Lab notebook: a two-helix minibinder against an archaeal peptide deformylase

The target was a peptide deformylase from an archaeon; the chain shown may be one domain of it. The binder was a 65-residue minibinder. Both chains are numbered from their first residue.

Target sequence: MKIIRPYHHNPATKVESWEEIKDQALELRDFIKNTKFEGYYERVYALSHAYVSKEPKDFFVVNENIPHETEDGKKGRSDFLVKGFGHWCIINPKIIKEDVPAPFSDGCLFFSYRKPKKLERFYYIEVEYYIPFWFGKLRKKVAKLEGIPAFIVQHEIEHSLGKDAYGTK

Starting binder sequence: GLEEQLKKLLKSFLEEVKKMLKEAISKIKRNPENADEIIKEFIKDMKDLVEEFVKQVKKIIKKNQ

Co-folded model of the target and the binder:
């Protein structure tokens, strides 16, 4: 699996079933967990299918292996975002409410360090999305998100549309 | 055979029920003030799980006719 620039793809298409994306989602899950990203590893919270496919499906994976430091300075790994979303694979995300405008620097593009543009982001969103469920059903979730999870959803939706943080027209 | 296929399905179903129950209990412990909303979500998910179980039972029976 190899990273490509998100703007080298058609817009992501809707996922109709788990079976349709299962193999690619599992591969992307392993990729985000096991790849050492030079200079940006700690900032890779999620990865859209748009980063690895020219014909992307509308899903992203959440990093289960996030660097974490405890209050006593002990270093480890955390999967706190998976617990927040309810799964590592986030399918067909749609923002249904936005609140609390916040300035956000989106300089976390994980293969190149560019000077980020200031982007309009919302600290609080309500999002509708799907996760894999028993027998390959897609289970609908509605979540109220703030802070980092909210920024992740907003960021990954832009990549599924072929946009990036650098304002490519 | 039929019996083995149904036993395998039932085991899978019960494991899913256990998983969903553990998650619901964990969510309630973390946010007791949201218990009603968590229970409503659990009931909805359980209903859908049972509907899929019935569907899969019917498929196994039809396959063995």
């Amino acid at each position: 699996m190899k990273i490509i620039r998100p703007y080298h793809h058609n817009p992501a298409t809707k996922v109709e079933s788990w079976e349709e994306i299962k193999d690619q989602a599992l591969e992307l899950r392993d990729f985000i967990k096991n790849t050492k990203f030079e200079g940006y590893y700690e900032r890779v919270y999620a990865l859209s299918h748009a980063y690895v496919s020219k014909e992307p499906k509308d899903f992203f994976v959440v990093n289960e292996n996030i660097p974490h430091e405890t209050e006593d300075g002990k270093k480890g790994r955390s999967d706190f975002l998976v617990k927040g979303f309810g799964h590592w694979c986030i399918i067909n995300p749609k923002i249904i409410k936005e609140d609390v405008p916040a300035p956000f620097s989106d300089g976390c593009l994980f293969f190149s360090y560019r000077k980020p543009k200031k982007l309009e982001r919302f600290y609080y969103i309500e999002v509708e999305y799907y996760i894999p469920f028993w027998f390959g059903k897609l289970r609908k979730k509605v979540a109220k998100l703030e802070g980092i999870p909210a920024f992740i959803v907003q960021h990954e939706i832009e990549h599924s549309l072929g946009k990036d943080a650098y304002g490519t027209k | 055979g039929l019996e083995e296929q149904l036993k395998k399905l039932l085991k899978s179903f019960l494991e899913e029920v256990k998983k969903m129950l553990k998650e619901a209990i964990s969510k309630i412990k973390r946010n007791p003030e949201n218990a009603d909303e968590i229970i409503k979500e659990f009931i909805k998910d359980m209903k859908d799980l049972v509907e899929e179980f019935v569907k899969q039972v019917k498929k196994i029976i039809k396959k063995n006719q």

The site posed a mixed chemical problem. Its centre was a strand-and-loop patch of exposed aromatics, target F133, W134 and F135, which called for greasy or aromatic partners. Around it stood a basic fringe, target K137, R139 and K141, with K83 further off beside F80, V82 and G86. A binder had to cover the rings without bringing unpaired positive charge to the fringe.

The starting binder met the patch with two helices. On helix 1, L9, F13 and E16 lay against target W134, S12 hydrogen-bonded to it, and M20 touched target F133. On helix 2, L49 and F53 covered the aromatics, while E41 and D45 formed salt bridges with target K141 and R139. Every structure and every verdict on binding below was calculated by computer; none was measured at the bench. Whether any of these designs truly binds is unknown.

1. The first mutant carried two edits, F to D at position 53 and Q to Y at position 56. If both were applied to the binder, binding was predicted to go down by a large margin. In the starting design, F53 packed against target W134 and Q56 against target F135. The mutant gave no placement reliable enough to read new contacts from. D53 put a charge where an aromatic ring had met W134, a likely reason for the drop, though Y56 was not tested separately. The starting design stayed the current lead.

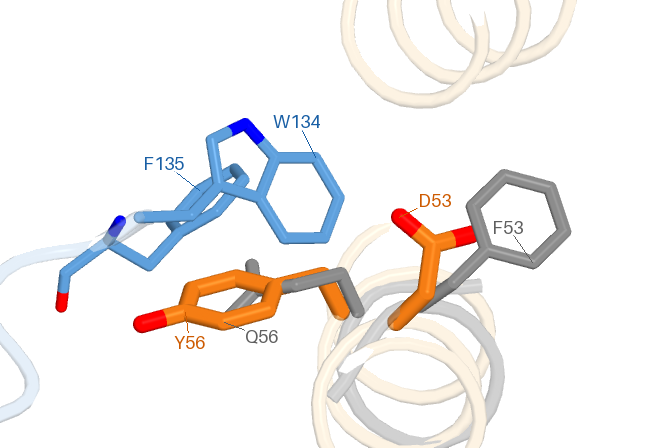
Close-up of F to D at position 53 and Q to Y at position 56, laid onto the earlier pose, with the old side chains gray, the new ones orange and target W134 and F135 blue. In every panel, a dashed line is a polar contact in that particular model; the text follows the consensus of the predictions, so the two can differ.

2. The next mutant had one edit, E to Y at position 16 on helix 1. Here was the call: predicted binding was up, by a plain step. E16 had rested against target W134; Y16 reached both F133 and W134, and the binder's pose shifted. An aromatic side chain probably suited this pair of rings better than a charged one. The mutant became the current lead.

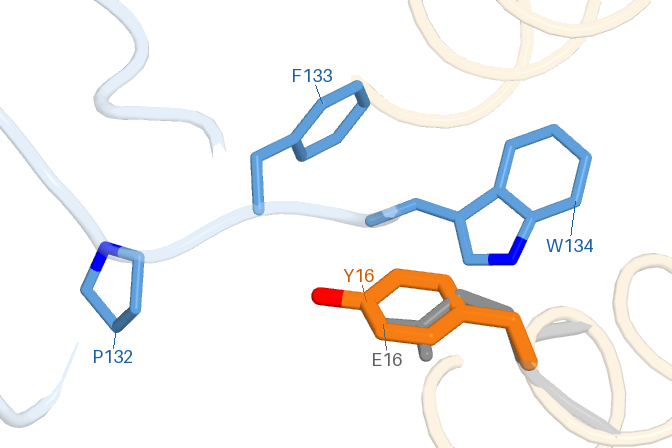
Close-up of E to Y at position 16, with the old binder laid onto the new pose and target P132, F133 and W134 drawn.

3. Two helix 2 edits came together, E to L at position 41 and L to Y at position 49. Here is what they did to the binder: by prediction, they lowered affinity greatly. E41 had paired with target K141, and L49 had packed on target F133 and W134. No trustworthy pose emerged for the mutant. L41 could not form the salt bridge, which may have contributed, but the pair left the blame unassigned. The current lead was kept.

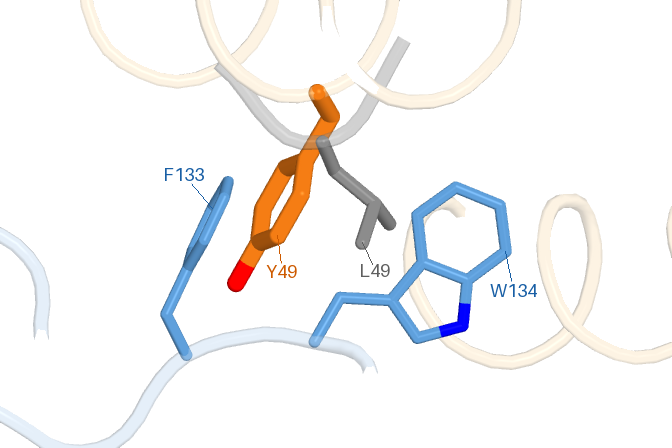
Close-up of L to Y at position 49, with target F133 and W134 drawn.

4. This mutant changed K to Q at position 44 on helix 2. Swapping it in left the binder, by prediction, about as good a binder of the target as before. K44 had made only slight contact with target R139, and Q44 did the same. Removing the positive charge appeared to matter little here. The current lead stayed in place.

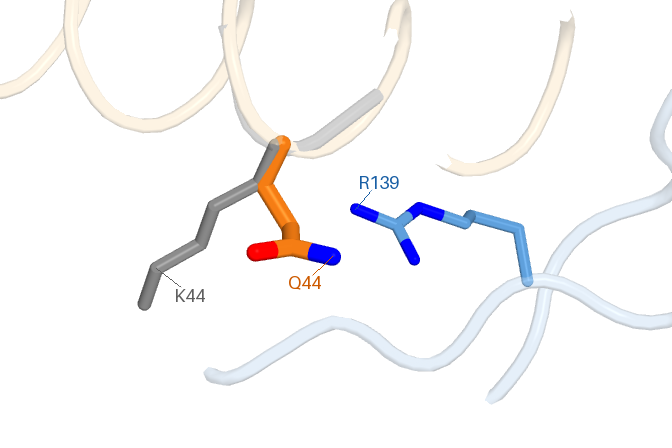
Close-up of K to Q at position 44, with the old binder laid onto the new pose and target R139 drawn.

5. The edit was E to K at position 37, near the start of helix 2. If it was applied to the binder, binding was predicted to stay about flat. E37 had lain against target K83; K37 held no lasting contact, and the pose moved. The E37 contact was probably contributing little. The current lead was unchanged.

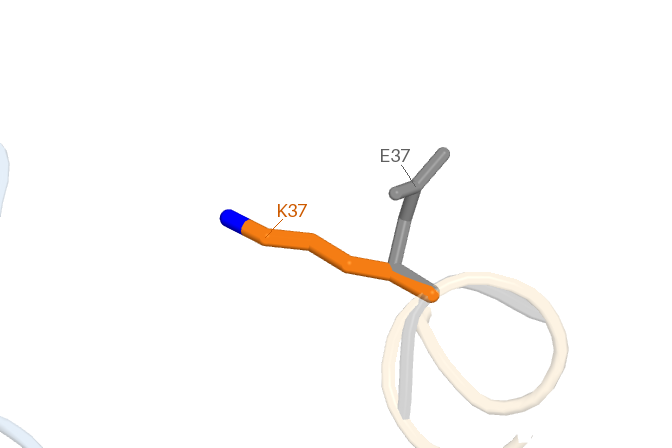
Close-up of E to K at position 37, with the old binder laid onto the new pose and no target residue near enough to be drawn.

6. The edit was N to Q at position 34, in the loop between the helices. Here was the call: predicted binding was about flat. Neither N34 nor Q34 kept a steady contact with the target, and the two side chains are similarly polar, so a small effect was unsurprising. The current lead was retained.

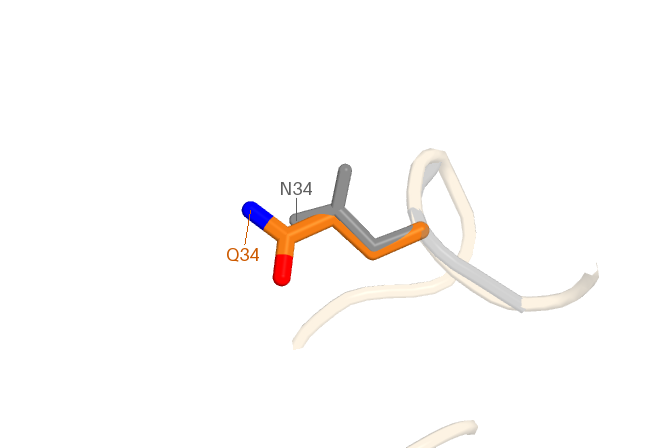
Close-up of N to Q at position 34, with the old binder laid onto the new pose and no target residue near enough to be drawn.

7. Two edits on helix 2 were combined, D to E at position 45 and L to R at position 49. Here is what they did to the binder: they lowered its predicted affinity by a large amount. D45 had bridged to target R139 and K141, while L49 covered target F133 and W134. The mutant's pose could not be trusted. R49 brought positive charge to a greasy contact near a basic fringe, a plausible cause, though E45 came with it. The current lead remained.

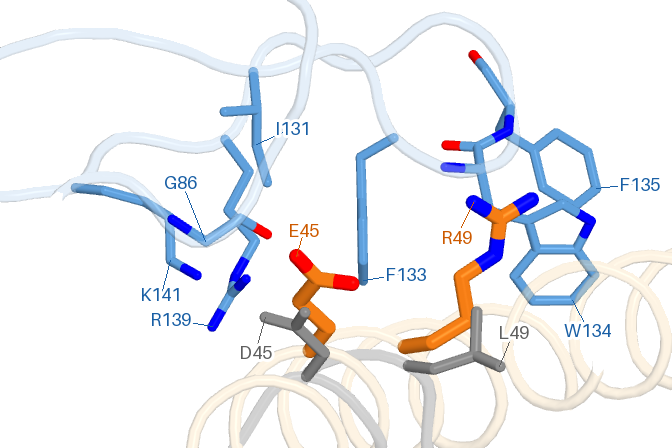
Close-up of D to E at position 45 and L to R at position 49, laid onto the earlier pose, with target F133, W134, F135, R139 and K141 among the residues drawn.

8. The edit was R to V at position 30, near the end of helix 1. Swapping it in left the binder predicted to bind about equally well. R30 had hydrogen-bonded to target N65; V30 made no steady contact, and the pose shifted. That hydrogen bond was apparently dispensable in the prediction. The current lead stood.

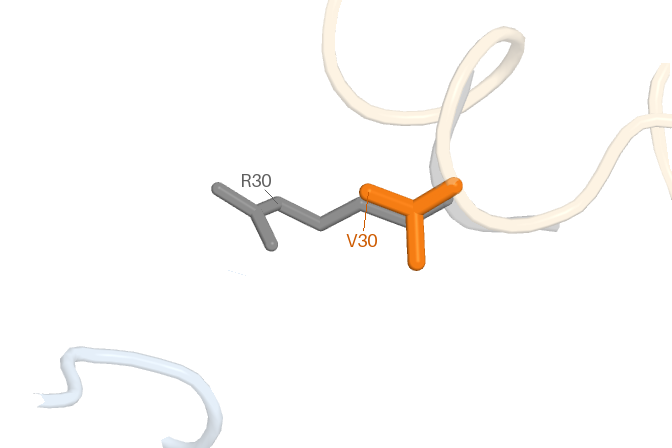
Close-up of R to V at position 30, with the old binder laid onto the new pose and no target residue near enough to be drawn.

9. Two helix 1 edits came together, S to E at position 26 and R to S at position 30. If both were applied, binding was predicted to stay about flat. Position 26 had no steady target contact before or after. S30 gave up the hydrogen bond to target N65, again at little predicted cost. The current lead was not replaced.

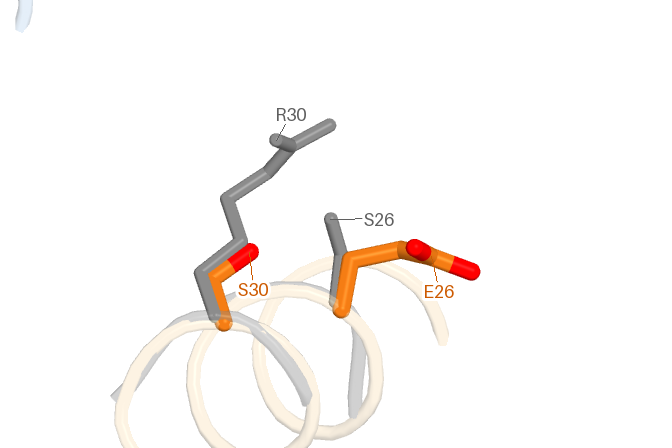
Close-up of S to E at position 26 and R to S at position 30, with the old binder laid onto the new pose and no target residue near enough to be drawn.

10. The edits were E to D at position 33, in the loop, and K to A at position 59, on helix 2. Here was the call for the pair: predicted binding was about flat. E33 had only brushed target R77, and D33 made no steady contact. K59 had sat near target K137, charge facing like charge; A59 removed that clash without a visible gain. The current lead held.

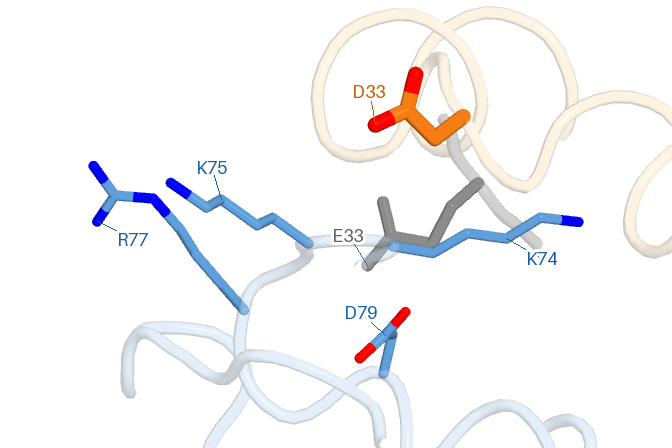
Close-up of E to D at position 33, with target K74, K75, R77 and D79 drawn.

11. The pair was E to S at position 33 and L to F at position 49. Here is what it did to the binder: predicted affinity fell a long way. S33 lost the faint touch on target R77. F49 still packed on target F133 and W134, as L49 had, but the pose shifted and binder D48 lost its packing and salt bridge with target R139. The contacts did not show which change mattered most. The current lead was kept.

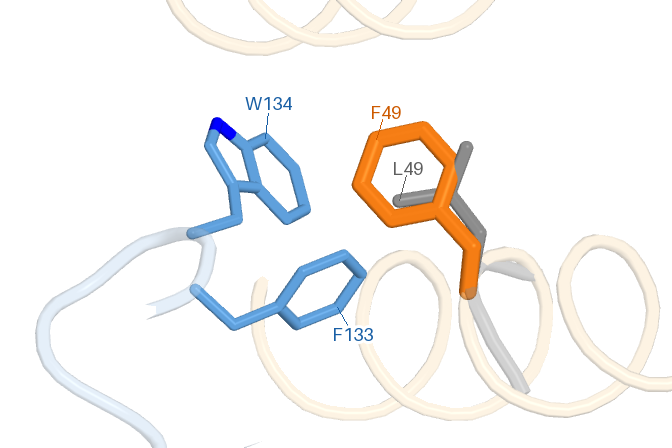
Close-up of L to F at position 49, with the old binder laid onto the new pose and target F133 and W134 drawn.

12. The edits were S to L at position 12 and F to I at position 53, one on each helix. Swapping them in left a much weaker binder of the target, by prediction. S12 had hydrogen-bonded to target W134, and F53 had packed on the same residue. The new pose was too uncertain to read. L12 lacked a polar side chain and I53 lacked a ring, so either could have hurt. The current lead stayed.

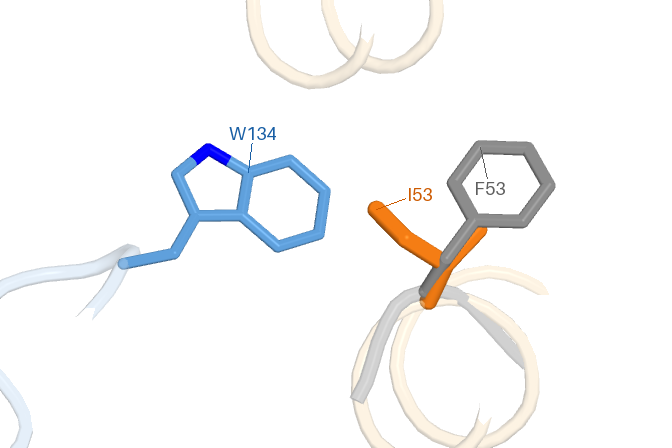
Close-up of F to I at position 53, laid onto the earlier pose, with target W134 drawn.

13. Two helix 1 edits were paired, L to I at position 9 and R to K at position 30. If both were applied, binding was predicted to stay about flat. I9 kept the packing of L9 on target W134 and F135, as might be expected of a similar greasy side chain. K30 exchanged the hydrogen bond to target N65 for a light touch on target D79. The current lead was unchanged.

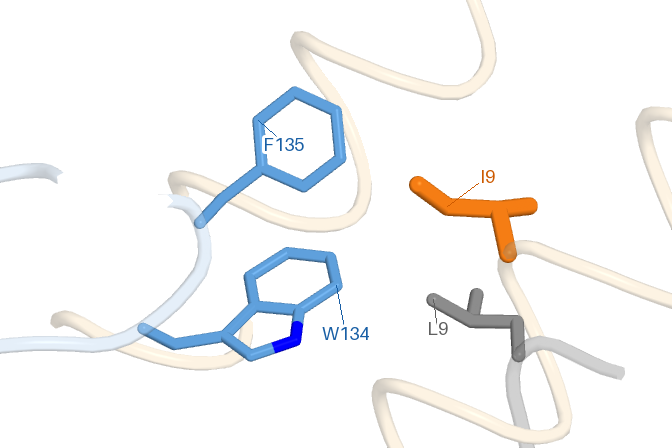
Close-up of L to I at position 9, with target W134 and F135 drawn.

14. The pair was S to D at position 12 and L to F at position 49. Here was the call: predicted binding was down sharply. S12 had hydrogen-bonded to target W134, and L49 had packed on target F133 and W134; no dependable pose replaced those contacts. D12 added a negative charge beside the aromatics, a possible cause, but F49 was equally untested alone. The current lead remained.

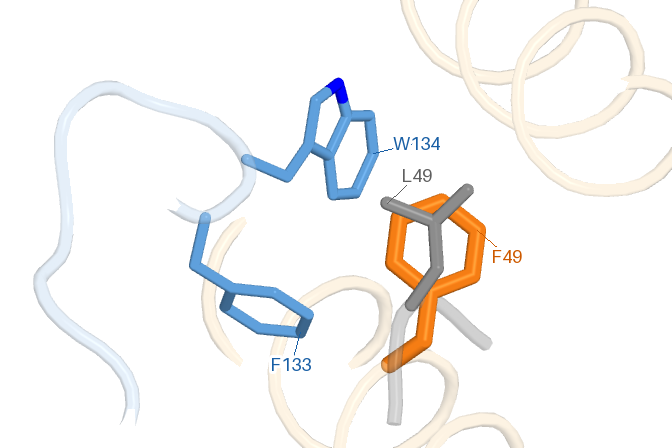
Close-up of L to F at position 49, with target F133 and W134 drawn.

15. The edits were L to F at position 9 and R to D at position 30. Here is what they did to the binder: predicted affinity was plainly lowered. F9 still packed on target W134 and F135, as L9 had, while D30 lost the hydrogen bond to target N65. Since V30 alone had lost that bond without a predicted penalty, its absence was a poor explanation. The larger F9 and the acidic D30 both remained suspects. The current lead was retained.

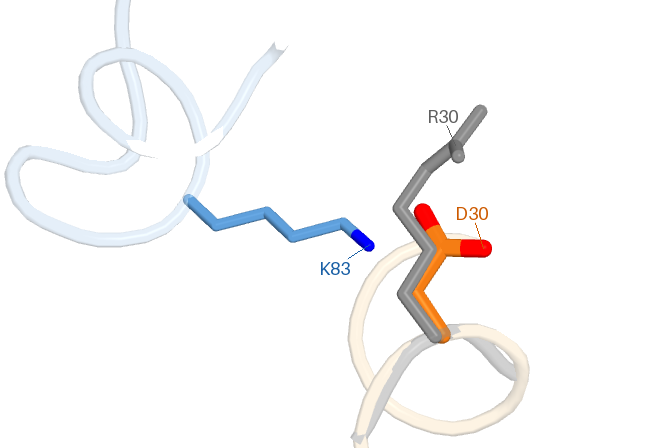
Close-up of R to D at position 30, with the old binder laid onto the new pose and target K83 drawn.

16. The pair was K to E at position 27 and E to D at position 52. Swapping them in left a far weaker binder of the target, by prediction. K27 had no steady contact, whereas E27 lightly touched target V82 and K83. E52 had packed on target W134 and K137; D52 kept W134 and formed a salt bridge with K137. Binder N31 also gained packing on target K83. These contacts did not explain the loss. The current lead stood.

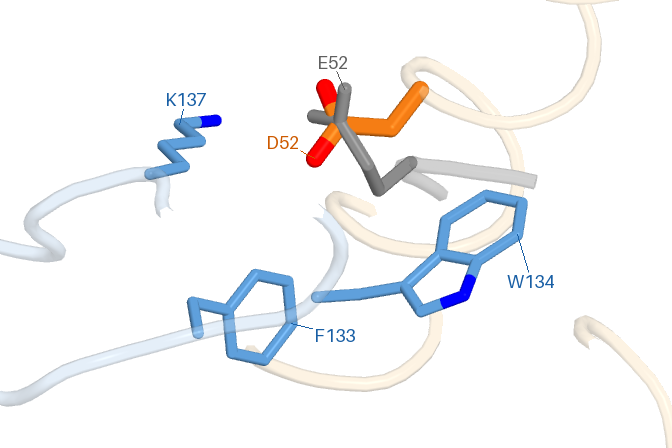
Close-up of E to D at position 52, with target F133, W134 and K137 drawn.

17. The edits were S to P at position 12 and E to K at position 37. If both were applied, binding was predicted to go down by a large margin. S12 had hydrogen-bonded to target W134, and E37 had packed on target K83; the mutant gave no reliable pose. K37 alone had been nearly neutral, so suspicion fell on P12, which has no polar side chain and fits poorly within a helix. The current lead was kept.

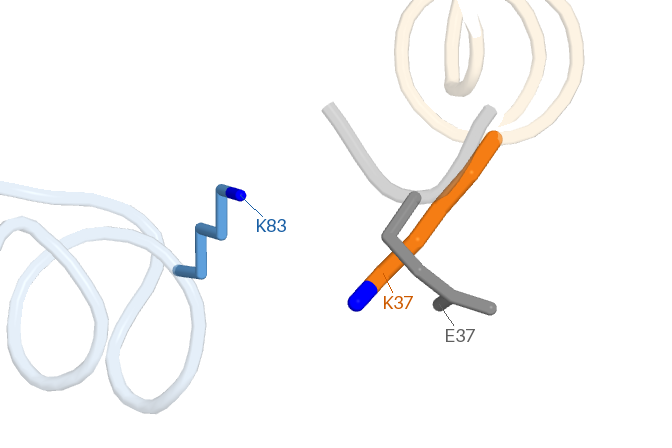
Close-up of E to K at position 37, with target K83 drawn.

18. Two acids were replaced together, E to A at position 33 and D to A at position 48. Here was the call: predicted binding was up, by a plain step. A33 lost only a slight touch on target R77. D48 had packed on and bridged to target R139; A48 gave up that bridge but packed on both F133 and R139. A small nonpolar side chain may have suited F133 better. The pose shifted, bringing binder K27 onto target G86 and N31 onto target K83. The pair was carried forward as the current lead.

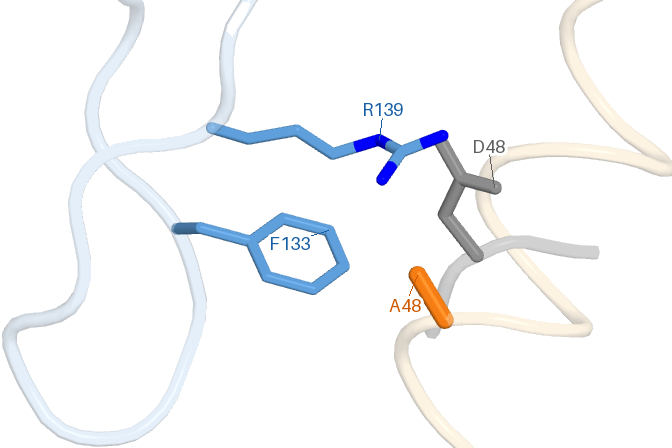
Close-up of D to A at position 48, with target F133 and R139 drawn.

19. Two helix 1 edits came together, E to M at position 23 and R to F at position 30. Here is what they did to the binder: they plainly raised its predicted affinity. E23 had no steady contact, while M23 packed on target G86. R30 had paired with target D79; F30 instead packed on target F80 and K83. Binder K27 moved from target G86 to K83, and N31 lost K83. Added greasy contact probably helped, though the two edits were not separated. This mutant became the current lead.

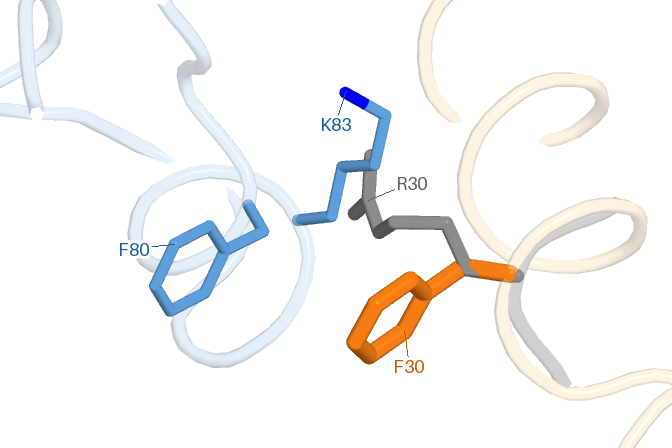
Close-up of R to F at position 30, with the old binder laid onto the new pose and target F80 and K83 drawn.

That last mutant was the best design overall, predicted to bind far better than the starting one. It carried Y16, M23, F30, A33 and A48.

Final binder sequence: GLEEQLKKLLKSFLEYVKKMLKMAISKIKFNPANADEIIKEFIKDMKALVEEFVKQVKKIIKKNQ

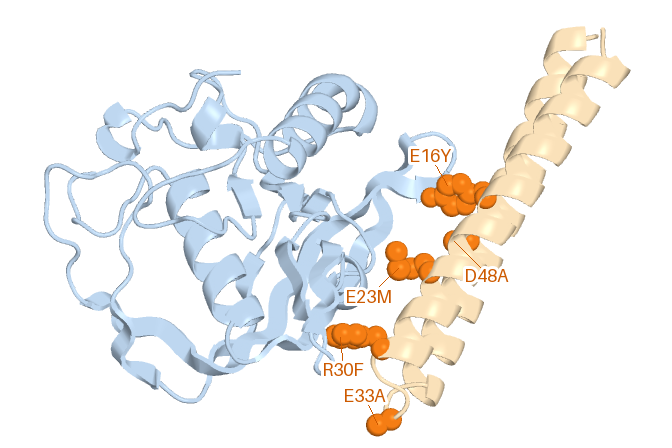
The whole final complex, with the target pale blue, the binder pale orange and the side chains that differ from the start shown as orange spheres.

What the predictions favored was a greasy, partly aromatic face over target F133, W134 and F135, edged with well-placed acids. Y16 had the clearest support, because it was tested alone; in the final model it packed on F133 and W134 and hydrogen-bonded to the backbone of W134. Position 9 tolerated I in place of L, while F appeared only in a losing pair.

Position 49 was best left as L: Y, R and F all came with large predicted losses, though always beside another edit. F53 likewise looked worth keeping, since mutants with D or I there fell far. At position 12, the small, polar S was favored over L, D and P, with P the most directly implicated.

On the basic fringe, E41 and D45 were the acids to preserve, facing target K141 and R139, although their replacements were never tested alone. Not every salt bridge was worth defending: A48 gave one up within an improved pair. E52 also merited caution, as its change to D came in a pair that lost heavily for unclear reasons.

Near target F80, K83 and G86, the predictions favored F30 and M23 as a pair. Position 30 was otherwise forgiving, with V alone nearly neutral. Positions 34, 37 and 44 also tolerated their single edits and offered little leverage. The things to avoid were charge in the aromatic core, loss of the small polar residue at position 12, and the assumption that a contact kept in the model means binding kept.